# Binding an exposed strand on a thioredoxin domain

An exposed strand poses two chemical problems: its backbone needs hydrogen-bond partners in the proper register, and the surrounding mix of greasy and polar side chains needs a complementary surface. Here the strand lay among helices in a thioredoxin domain-containing protein from Methylophilus.

The target sequence: MTLTRLPVAIESQQQFNQQVATENFVVLLFTATWCEPCQVFYPVFAAAAEQYPDIRFVTVDIDVATDLIANFQVKQVPALMVVRDRVVIDMVTGAMHADELQHHIQMWQAMDMTAINAHFEHPSAAA

The starting 66-residue minibinder: SSEFKLLNLPKGFLPWKIKEKDGKSYLKVIVKKSVPKEDKKKLIEELGYKIVKEDEDHYILMRELN

Folding the sequences together gives this model.
């Protein structure tokens, strides 16, 4: 069912690879059951998933997805990692209010992915 | 602010690209040559990156995502 607006939980590097292969815009929340700020932030994150149906919102428990955590060197929770067109375009730490998250999403949506992908072809030519 | 960067990347690192090749996923990173040599060495020796391309100002590093 692709109708759901709730964030999707993933537990492994393989599931991460699948998400970014099939989705062009993914926002991941790194979280843990012991993380009180994560619990406070989750409702804000889940509301964004409902508000932005064209973005895939994903949760990652850092105590479960240990290979994924090591590969991206996640050191603190809560944290957001943003992937557009298979490029990690941002990492943001800390819980935030809904208006702050909305501002971040609008900035991520506005990023020029053509320019970013051109940089991977010609690094010295990109700003 | 810079204190919220989880990746703890040195100055001069750029976003990562996830690349598919032969049914495997790889993480591709562009690193400015101005990065301290110790940080570049850590990427290669500790994190398993290989240099796959180089130009005047950058290294292109890649590693497999297991």
């Amino acid at each position: 069912m692709t109708l759901t607006r709730l964030p999707v939980a993933i537990e492994s590097q393989q599931q991460f690879n699948q998400q970014v292969a099939t989705e062009n815009f993914v926002v991941l929340l790194f979280t843990a059951t012991w993380c009180e700020p994560c619990q406070v932030f989750y409702p804000v994150f889940a509301a964004a998933a409902e508000q932005y149906p064209d973005i895939r919102f994903v949760t990652v428990d850092i105590d479960v997805a240990t290979d994924l955590i090591a590969n991206f060197q996640v050191k603190q929770v809560p944290a957001l990692m943003v992937v557009r067109d298979r490029v990690v375009i941002d990492m943001v730490t800390g819980a935030m209010h809904a208006d702050e998250l909305q501002h971040h999403i609008q900035m991520w949506q506005a990023m020029d992915m053509t320019a970013i992908n051109a940089h991977f072809e010609h690094p010295s030519a990109a700003a | 602010s810079s204190e919220f960067k989880l990746l703890n990347l040195p100055k001069g690192f750029l976003p990562w690209k996830i690349k598919e090749k032969d049914g495997k996923s790889y993480l591709k990173v562009i690193v400015k040559k101005s990065v301290p040599k110790e940080d570049k060495k850590k990427l290669i020796e500790e994190l398993g990156y290989k240099i796959v391309k180089e130009d005047e100002d950058h290294y292109i590093l890649m590693r497999e995502l297991n």

All structures and binding changes were computed predictions, not measurements. Each variant was built on the current lead, initially the starting design.

## I to K at position 18

The variant with I to K at position 18 was predicted to bind more weakly than the current lead. On the binder's first strand, I18 had packed against target F16 and R86 and paired with the R86 backbone. Lysine gave no reliable pose, plausibly because a charge suited that partly greasy site poorly.

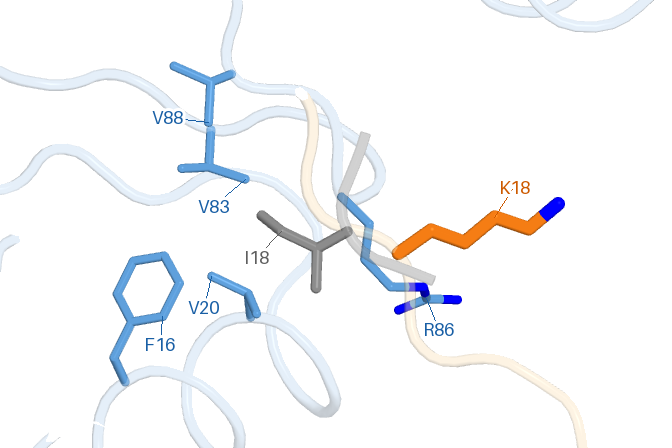
I to K at position 18, overlaid on the earlier pose, with the old side chain gray, the new orange, and target residues including F16 and R86 blue. Here and below, any dashes link polar atoms that lie close in one sampled model; the discussion ignores those that don't recur across predictions.

## H to Y at position 58

Once H to Y at position 58 was introduced, predicted binding was neither tighter nor weaker. Tyrosine kept histidine's contact with target P123 and added S124, while binder L7 and N8 reached target I89 and D90. The extra contacts brought no evident benefit, and the edit was dropped.

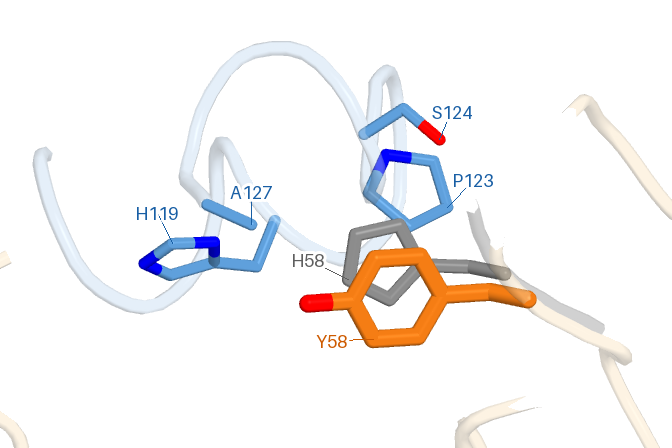
H to Y at position 58, beside target P123 and S124.

## L to F at position 6, W to R at position 16

When L to F at position 6 and W to R at position 16 were modeled, the complex was greatly stabilized. Binder F6 met target I116, whereas leucine had lacked a steady partner. Binder R16 gave up tryptophan's contact with target F72 but kept the packing and backbone hydrogen bond with V88. Neither edit could be credited alone, and both were carried forward.

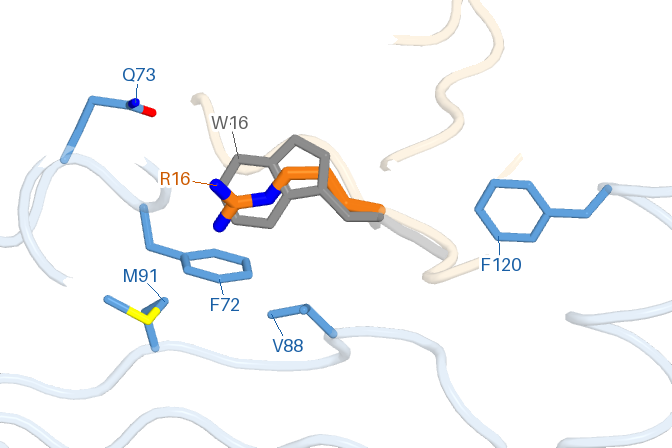
W to R at position 16, beside target F72 and V88.

## P to K at position 10, I to Y at position 18

With P to K at position 10 and I to Y at position 18, the binder was predicted to hold far less tightly. Binder P10 had only grazed target M91, while I18 had nestled against target F16, V20 and R86. No dependable pose emerged; crowding by tyrosine was one possible cause.

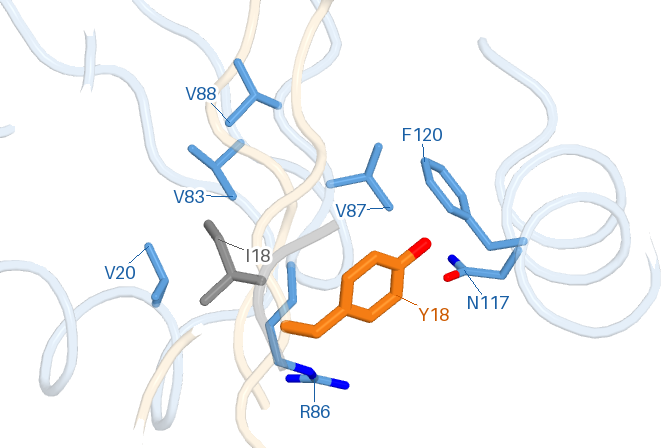
I to Y at position 18, overlaid on the earlier pose near target V20, R86 and V88.

## E to Q at position 3

In predicted binding, E to Q at position 3 was an improvement, and this variant became the current lead. Glutamate had brushed target H119, and glutamine made no lasting contact. However, binder L7 gained target A115 and H119, and binder L9 gained target I89. Removing the charge may have helped the N-terminal loop settle.

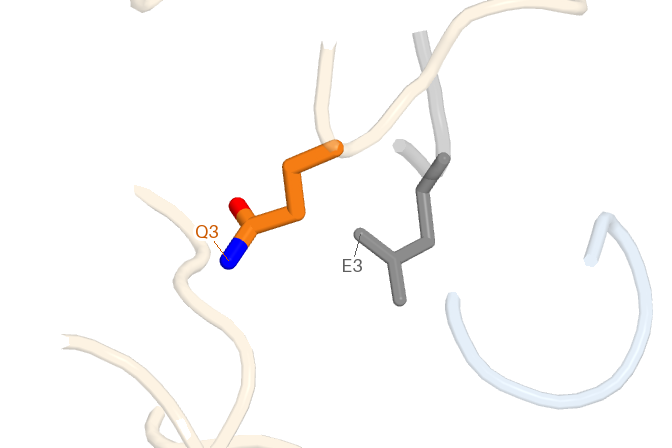
E to Q at position 3, with the old binder overlaid on the new pose and no target residue close enough to draw.

## R to H at position 63, N to S at position 66

For the binder carrying R to H at position 63 and N to S at position 66, modeled association was strongly disfavored. Binder R63 had hydrogen-bonded to the backbone of target N71; histidine instead engaged target H119, which binder L7 lost. Serine also gave up asparagine's faint contact with target N71. Arginine's reach may have mattered.

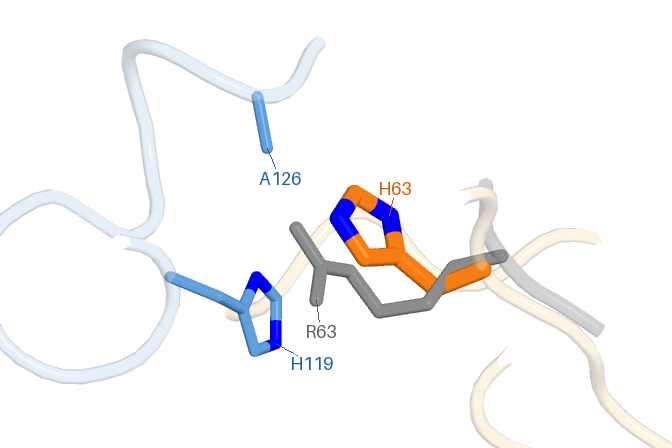
R to H at position 63, with the old binder overlaid on the new pose near target H119 and A126.

## R to G at position 16, L to M at position 27

The variant with R to G at position 16 and L to M at position 27 had weaker predicted binding. Glycine kept the backbone bond to target V88 but lost the packing, while methionine retained leucine's contact with target F72. The binder shifted, its L7 leaving the target helix and its L9 reaching target D90. Glycine may have loosened the pairing strand.

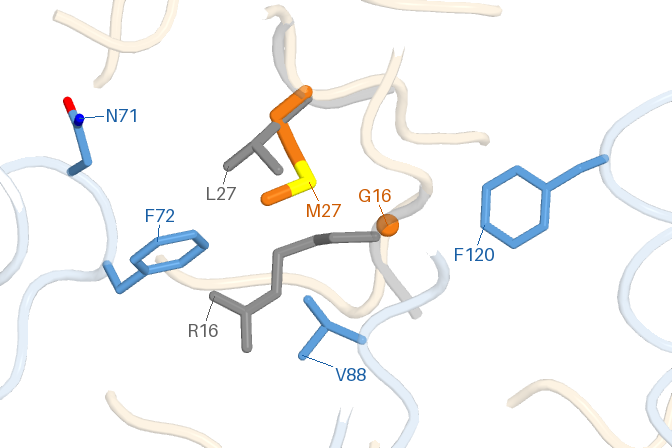
R to G at position 16 and L to M at position 27, beside target F72 and V88.

## F to L at position 6, H to Y at position 58

Once F to L at position 6 and H to Y at position 58 were introduced, predicted binding became far weaker, with no trustworthy pose. Binder F6 had rested on target H119 and A126, and binder H58 had engaged target P123 and S124. Tyrosine had been tolerated earlier, so the cause could have been the lost phenylalanine or the changed context.

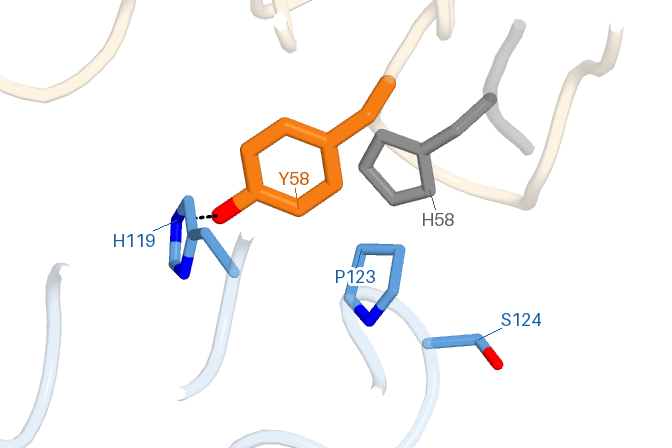
H to Y at position 58, beside target H119, P123 and S124.

## F to Y at position 6, L to Y at position 47

When F to Y at position 6 and L to Y at position 47 were modeled, the complex was destabilized. The ring at 6 moved from target H119 and A126 to A115, which binder L7 lost. On the binder's helix, Y47 lost leucine's contact with target Q73, and elsewhere binder K17 released target D85. Either larger, more polar side chain could have disturbed the fit.

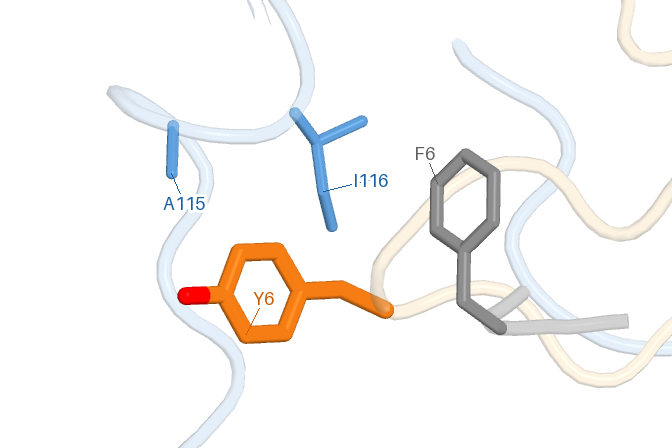
F to Y at position 6, with the old binder overlaid on the new pose near target A115 and I116.

## L to V at position 7, F to W at position 13

With L to V at position 7 and F to W at position 13, the modeled binder held far less tightly and shifted. Valine abandoned leucine's patch on target A115, I116 and H119, merely grazing D90. Phenylalanine had lain along target V88 through M91, whereas tryptophan met F72, Q73 and M91. Both edits preserved hydrophobicity, suggesting that shape mattered in this loop.

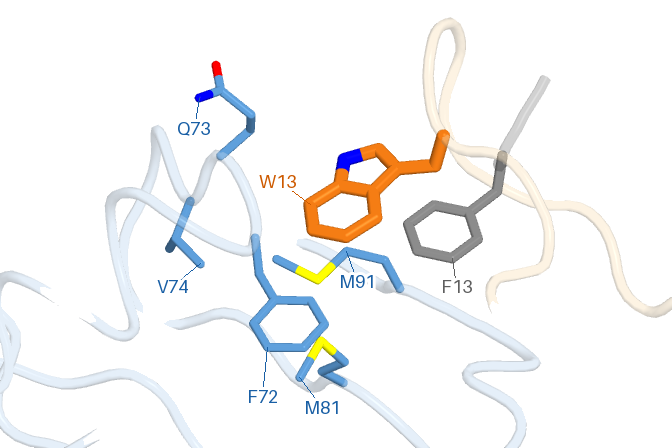
F to W at position 13, with the old binder overlaid on the new pose near target F72, Q73 and M91.

## I to Y at position 18

In predicted binding, I to Y at position 18 was a large step backward. Isoleucine's contacts with target F16 and R86 gave way to an uncertain pose. Tyrosine was thus damaging even without the edit at 10, perhaps because its bulk obstructed backbone pairing.

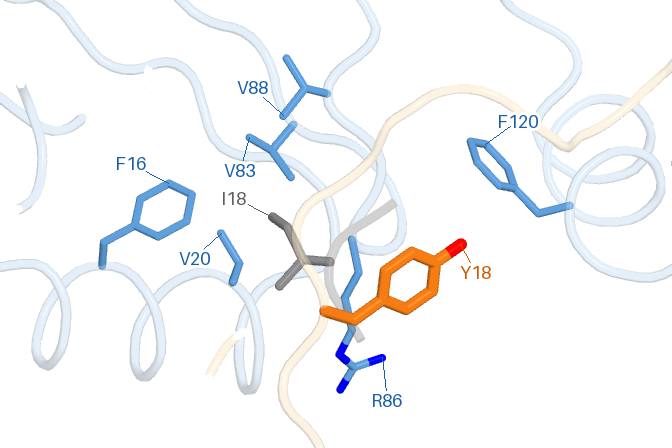
I to Y at position 18, overlaid on the earlier pose near target F16, V20 and R86.

## D to F at position 57

For the binder carrying D to F at position 57, computed association was disfavored. Aspartate had only skimmed target S124, phenylalanine found no steady partner, and binder L7 lost target H119. These small changes did not readily explain the result.

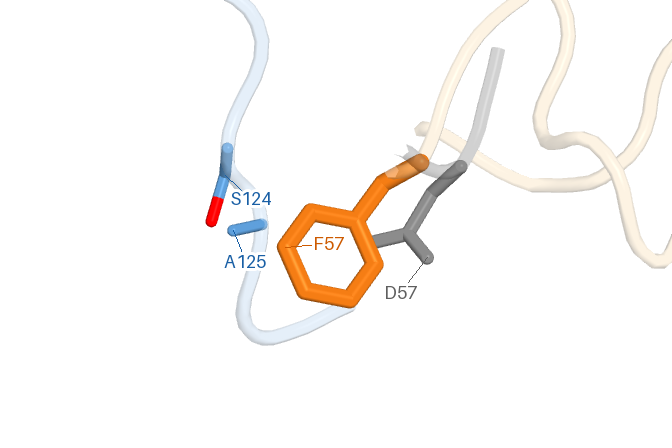
D to F at position 57, beside target S124 and A125.

## I to L at position 30

The variant with I to L at position 30 had far weaker predicted binding. On the binder's second strand, leucine kept target H119 and F120 but lost P123. The pose moved, and binder L7 left target A115 and H119. Because these side chains are isomers, the position of the branch probably mattered.

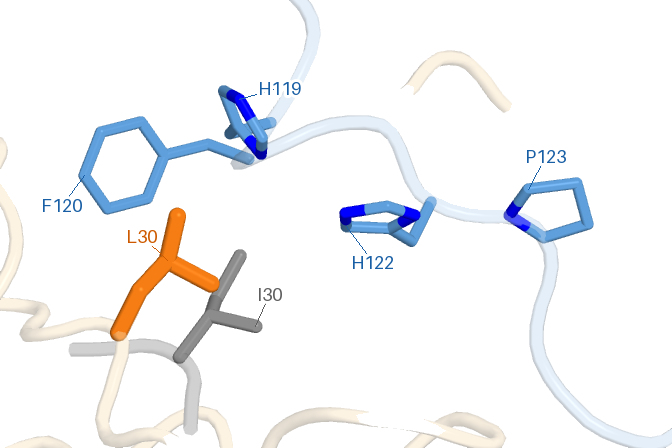
I to L at position 30, beside target H119, F120 and P123.

## F to K at position 13

Once F to K at position 13 was introduced, expected binding fell sharply, and the binder could not be placed reliably. A flexible, charged chain was presumably a poor substitute for the ring covering target V88, I89, D90 and M91, despite the acid among them.

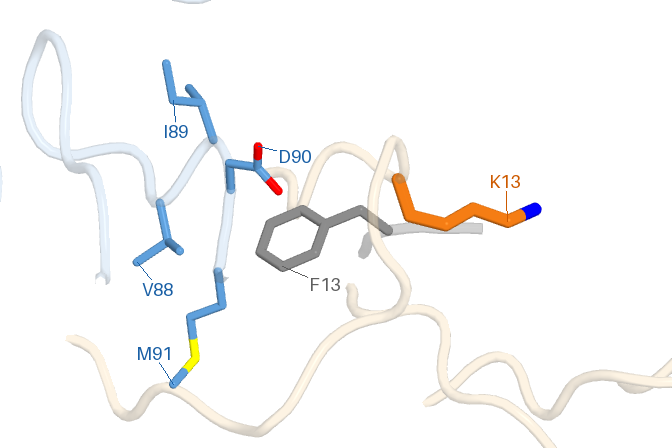
F to K at position 13, beside target V88 through M91.

## F to H at position 13, K to G at position 17

When F to H at position 13 and K to G at position 17 were modeled, the complex was greatly destabilized. Histidine lost phenylalanine's hold on the target strand. Lysine had hydrogen-bonded to target N117 and the D85 backbone while lying against F120; glycine made only glancing contacts. Either loss could have been costly.

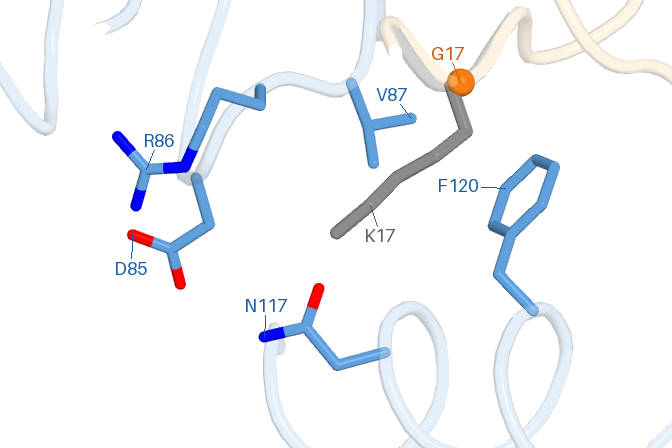
K to G at position 17, beside target D85, N117 and F120.

## F to L at position 13, D to L at position 55

With F to L at position 13 and D to L at position 55, predicted binding was much looser. Binder L13 failed to stay on the target strand, and L55 traded aspartate's hydrogen bond to target S124 for packing against P123. The binder shifted and its L7 left the target helix. Greasiness alone apparently could not replace the lost interactions.

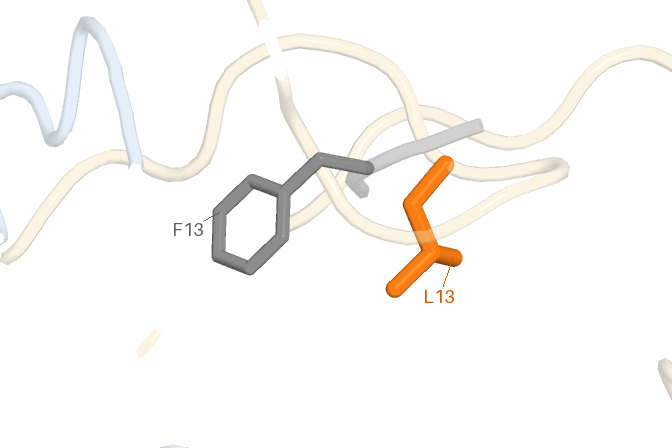
F to L at position 13, with the old binder overlaid on the new pose and no target residue close enough to draw.

## L to K at position 27, D to T at position 55

In computed binding, L to K at position 27 with D to T at position 55 was a major setback, leaving no credible pose. Leucine had packed against target F72, and aspartate had bonded to target S124. Charge at a hydrophobic contact was a plausible cause, though untested alone.

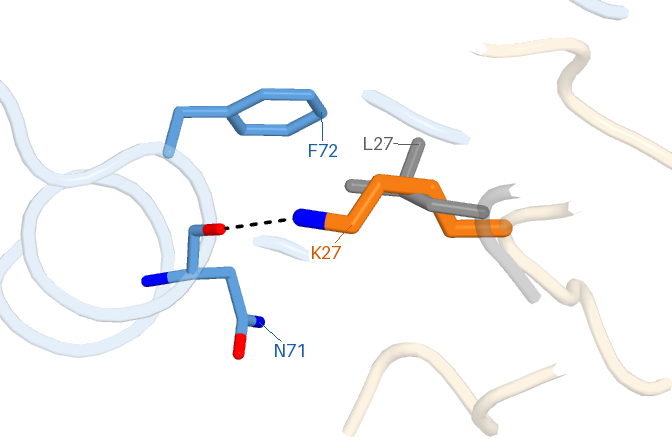
L to K at position 27, beside target N71 and F72.

## K to M at position 17, I to M at position 18

For the binder carrying K to M at position 17 and I to M at position 18, predicted association was strongly disfavored. Binder M17 took over isoleucine's contact with target F16 and its backbone bond to R86, leaving binder M18 unengaged. Binder P15 now paired with target V88, suggesting that the strand had slipped by one residue, and binder L7 lost its helix contacts.

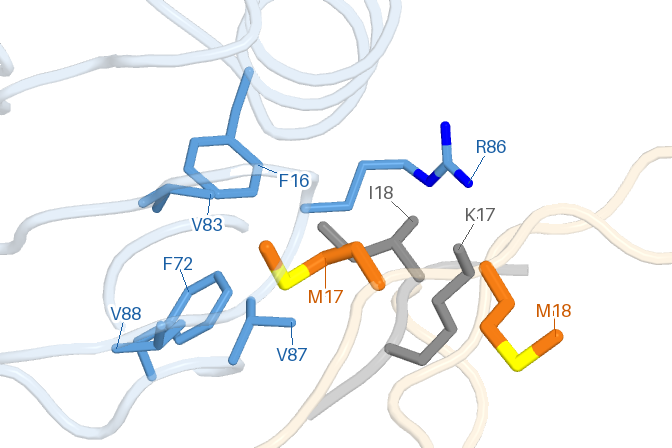
K to M at position 17 and I to M at position 18, with the old binder overlaid on the new pose near target F16, R86 and V88.

## F to L at position 6, P to K at position 10

The variant with F to L at position 6 and P to K at position 10 was predicted to bind on par with the current lead, and was not kept. Leucine lost the ring's contacts with target H119 and A126, and binder L7 lost target A115 and H119. Lysine replaced proline's packing against target D90 with a salt bridge and bonded to the M91 backbone, possibly offsetting those losses.

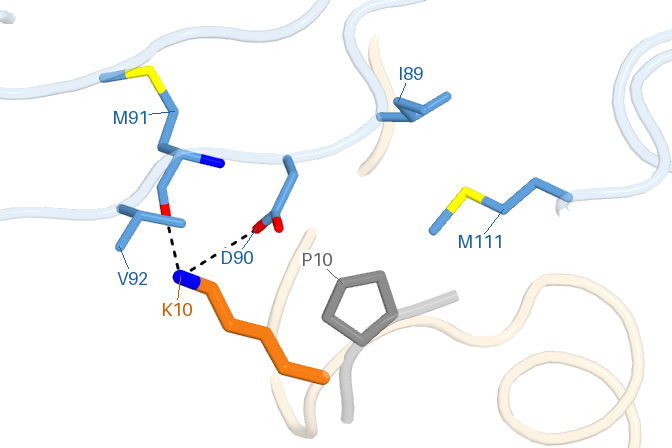
P to K at position 10, beside target D90 and M91.

## The final design

The best design carried E to Q at position 3, L to F at position 6 and W to R at position 16. It was predicted to bind far better than the start, through a confidently modeled interface.

Its sequence: SSQFKFLNLPKGFLPRKIKEKDGKSYLKVIVKKSVPKEDKKKLIEELGYKIVKEDEDHYILMRELN

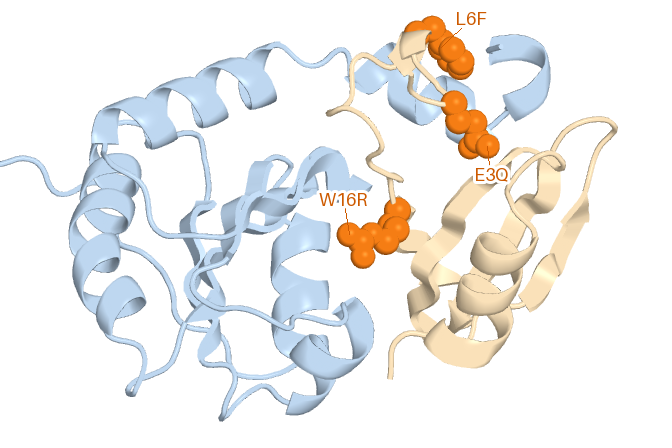
The final complex, with the target pale blue, the binder pale orange and the changed side chains as orange spheres.

## What this target wants

The predictions favored a binder strand paired with the backbone of target R86 and V88. Along it, binder I18 supplied a compact hydrophobe against target F16, binder K17 combined hydrogen bonding with packing on target F120, and arginine was accommodated at 16.

Around that strand, they favored closely fitted hydrophobes: binder F13 across target V88 through M91, binder L27 on target F72, and binder I30 against target H119, F120 and P123. The binder's N-terminal loop did best with neutral Q3 and with F6 and L7 on the target helix. Binder D55, H58 and R63 provided peripheral hydrogen bonds.

The clearest things to avoid were lysine at 13 or 18, tyrosine at 18, leucine at 30 and phenylalanine at 57. Paired edits also cautioned against other replacements for binder F13 and against glycine in the pairing strand. In these models, preserving shape and register appeared to matter more than adding contacts.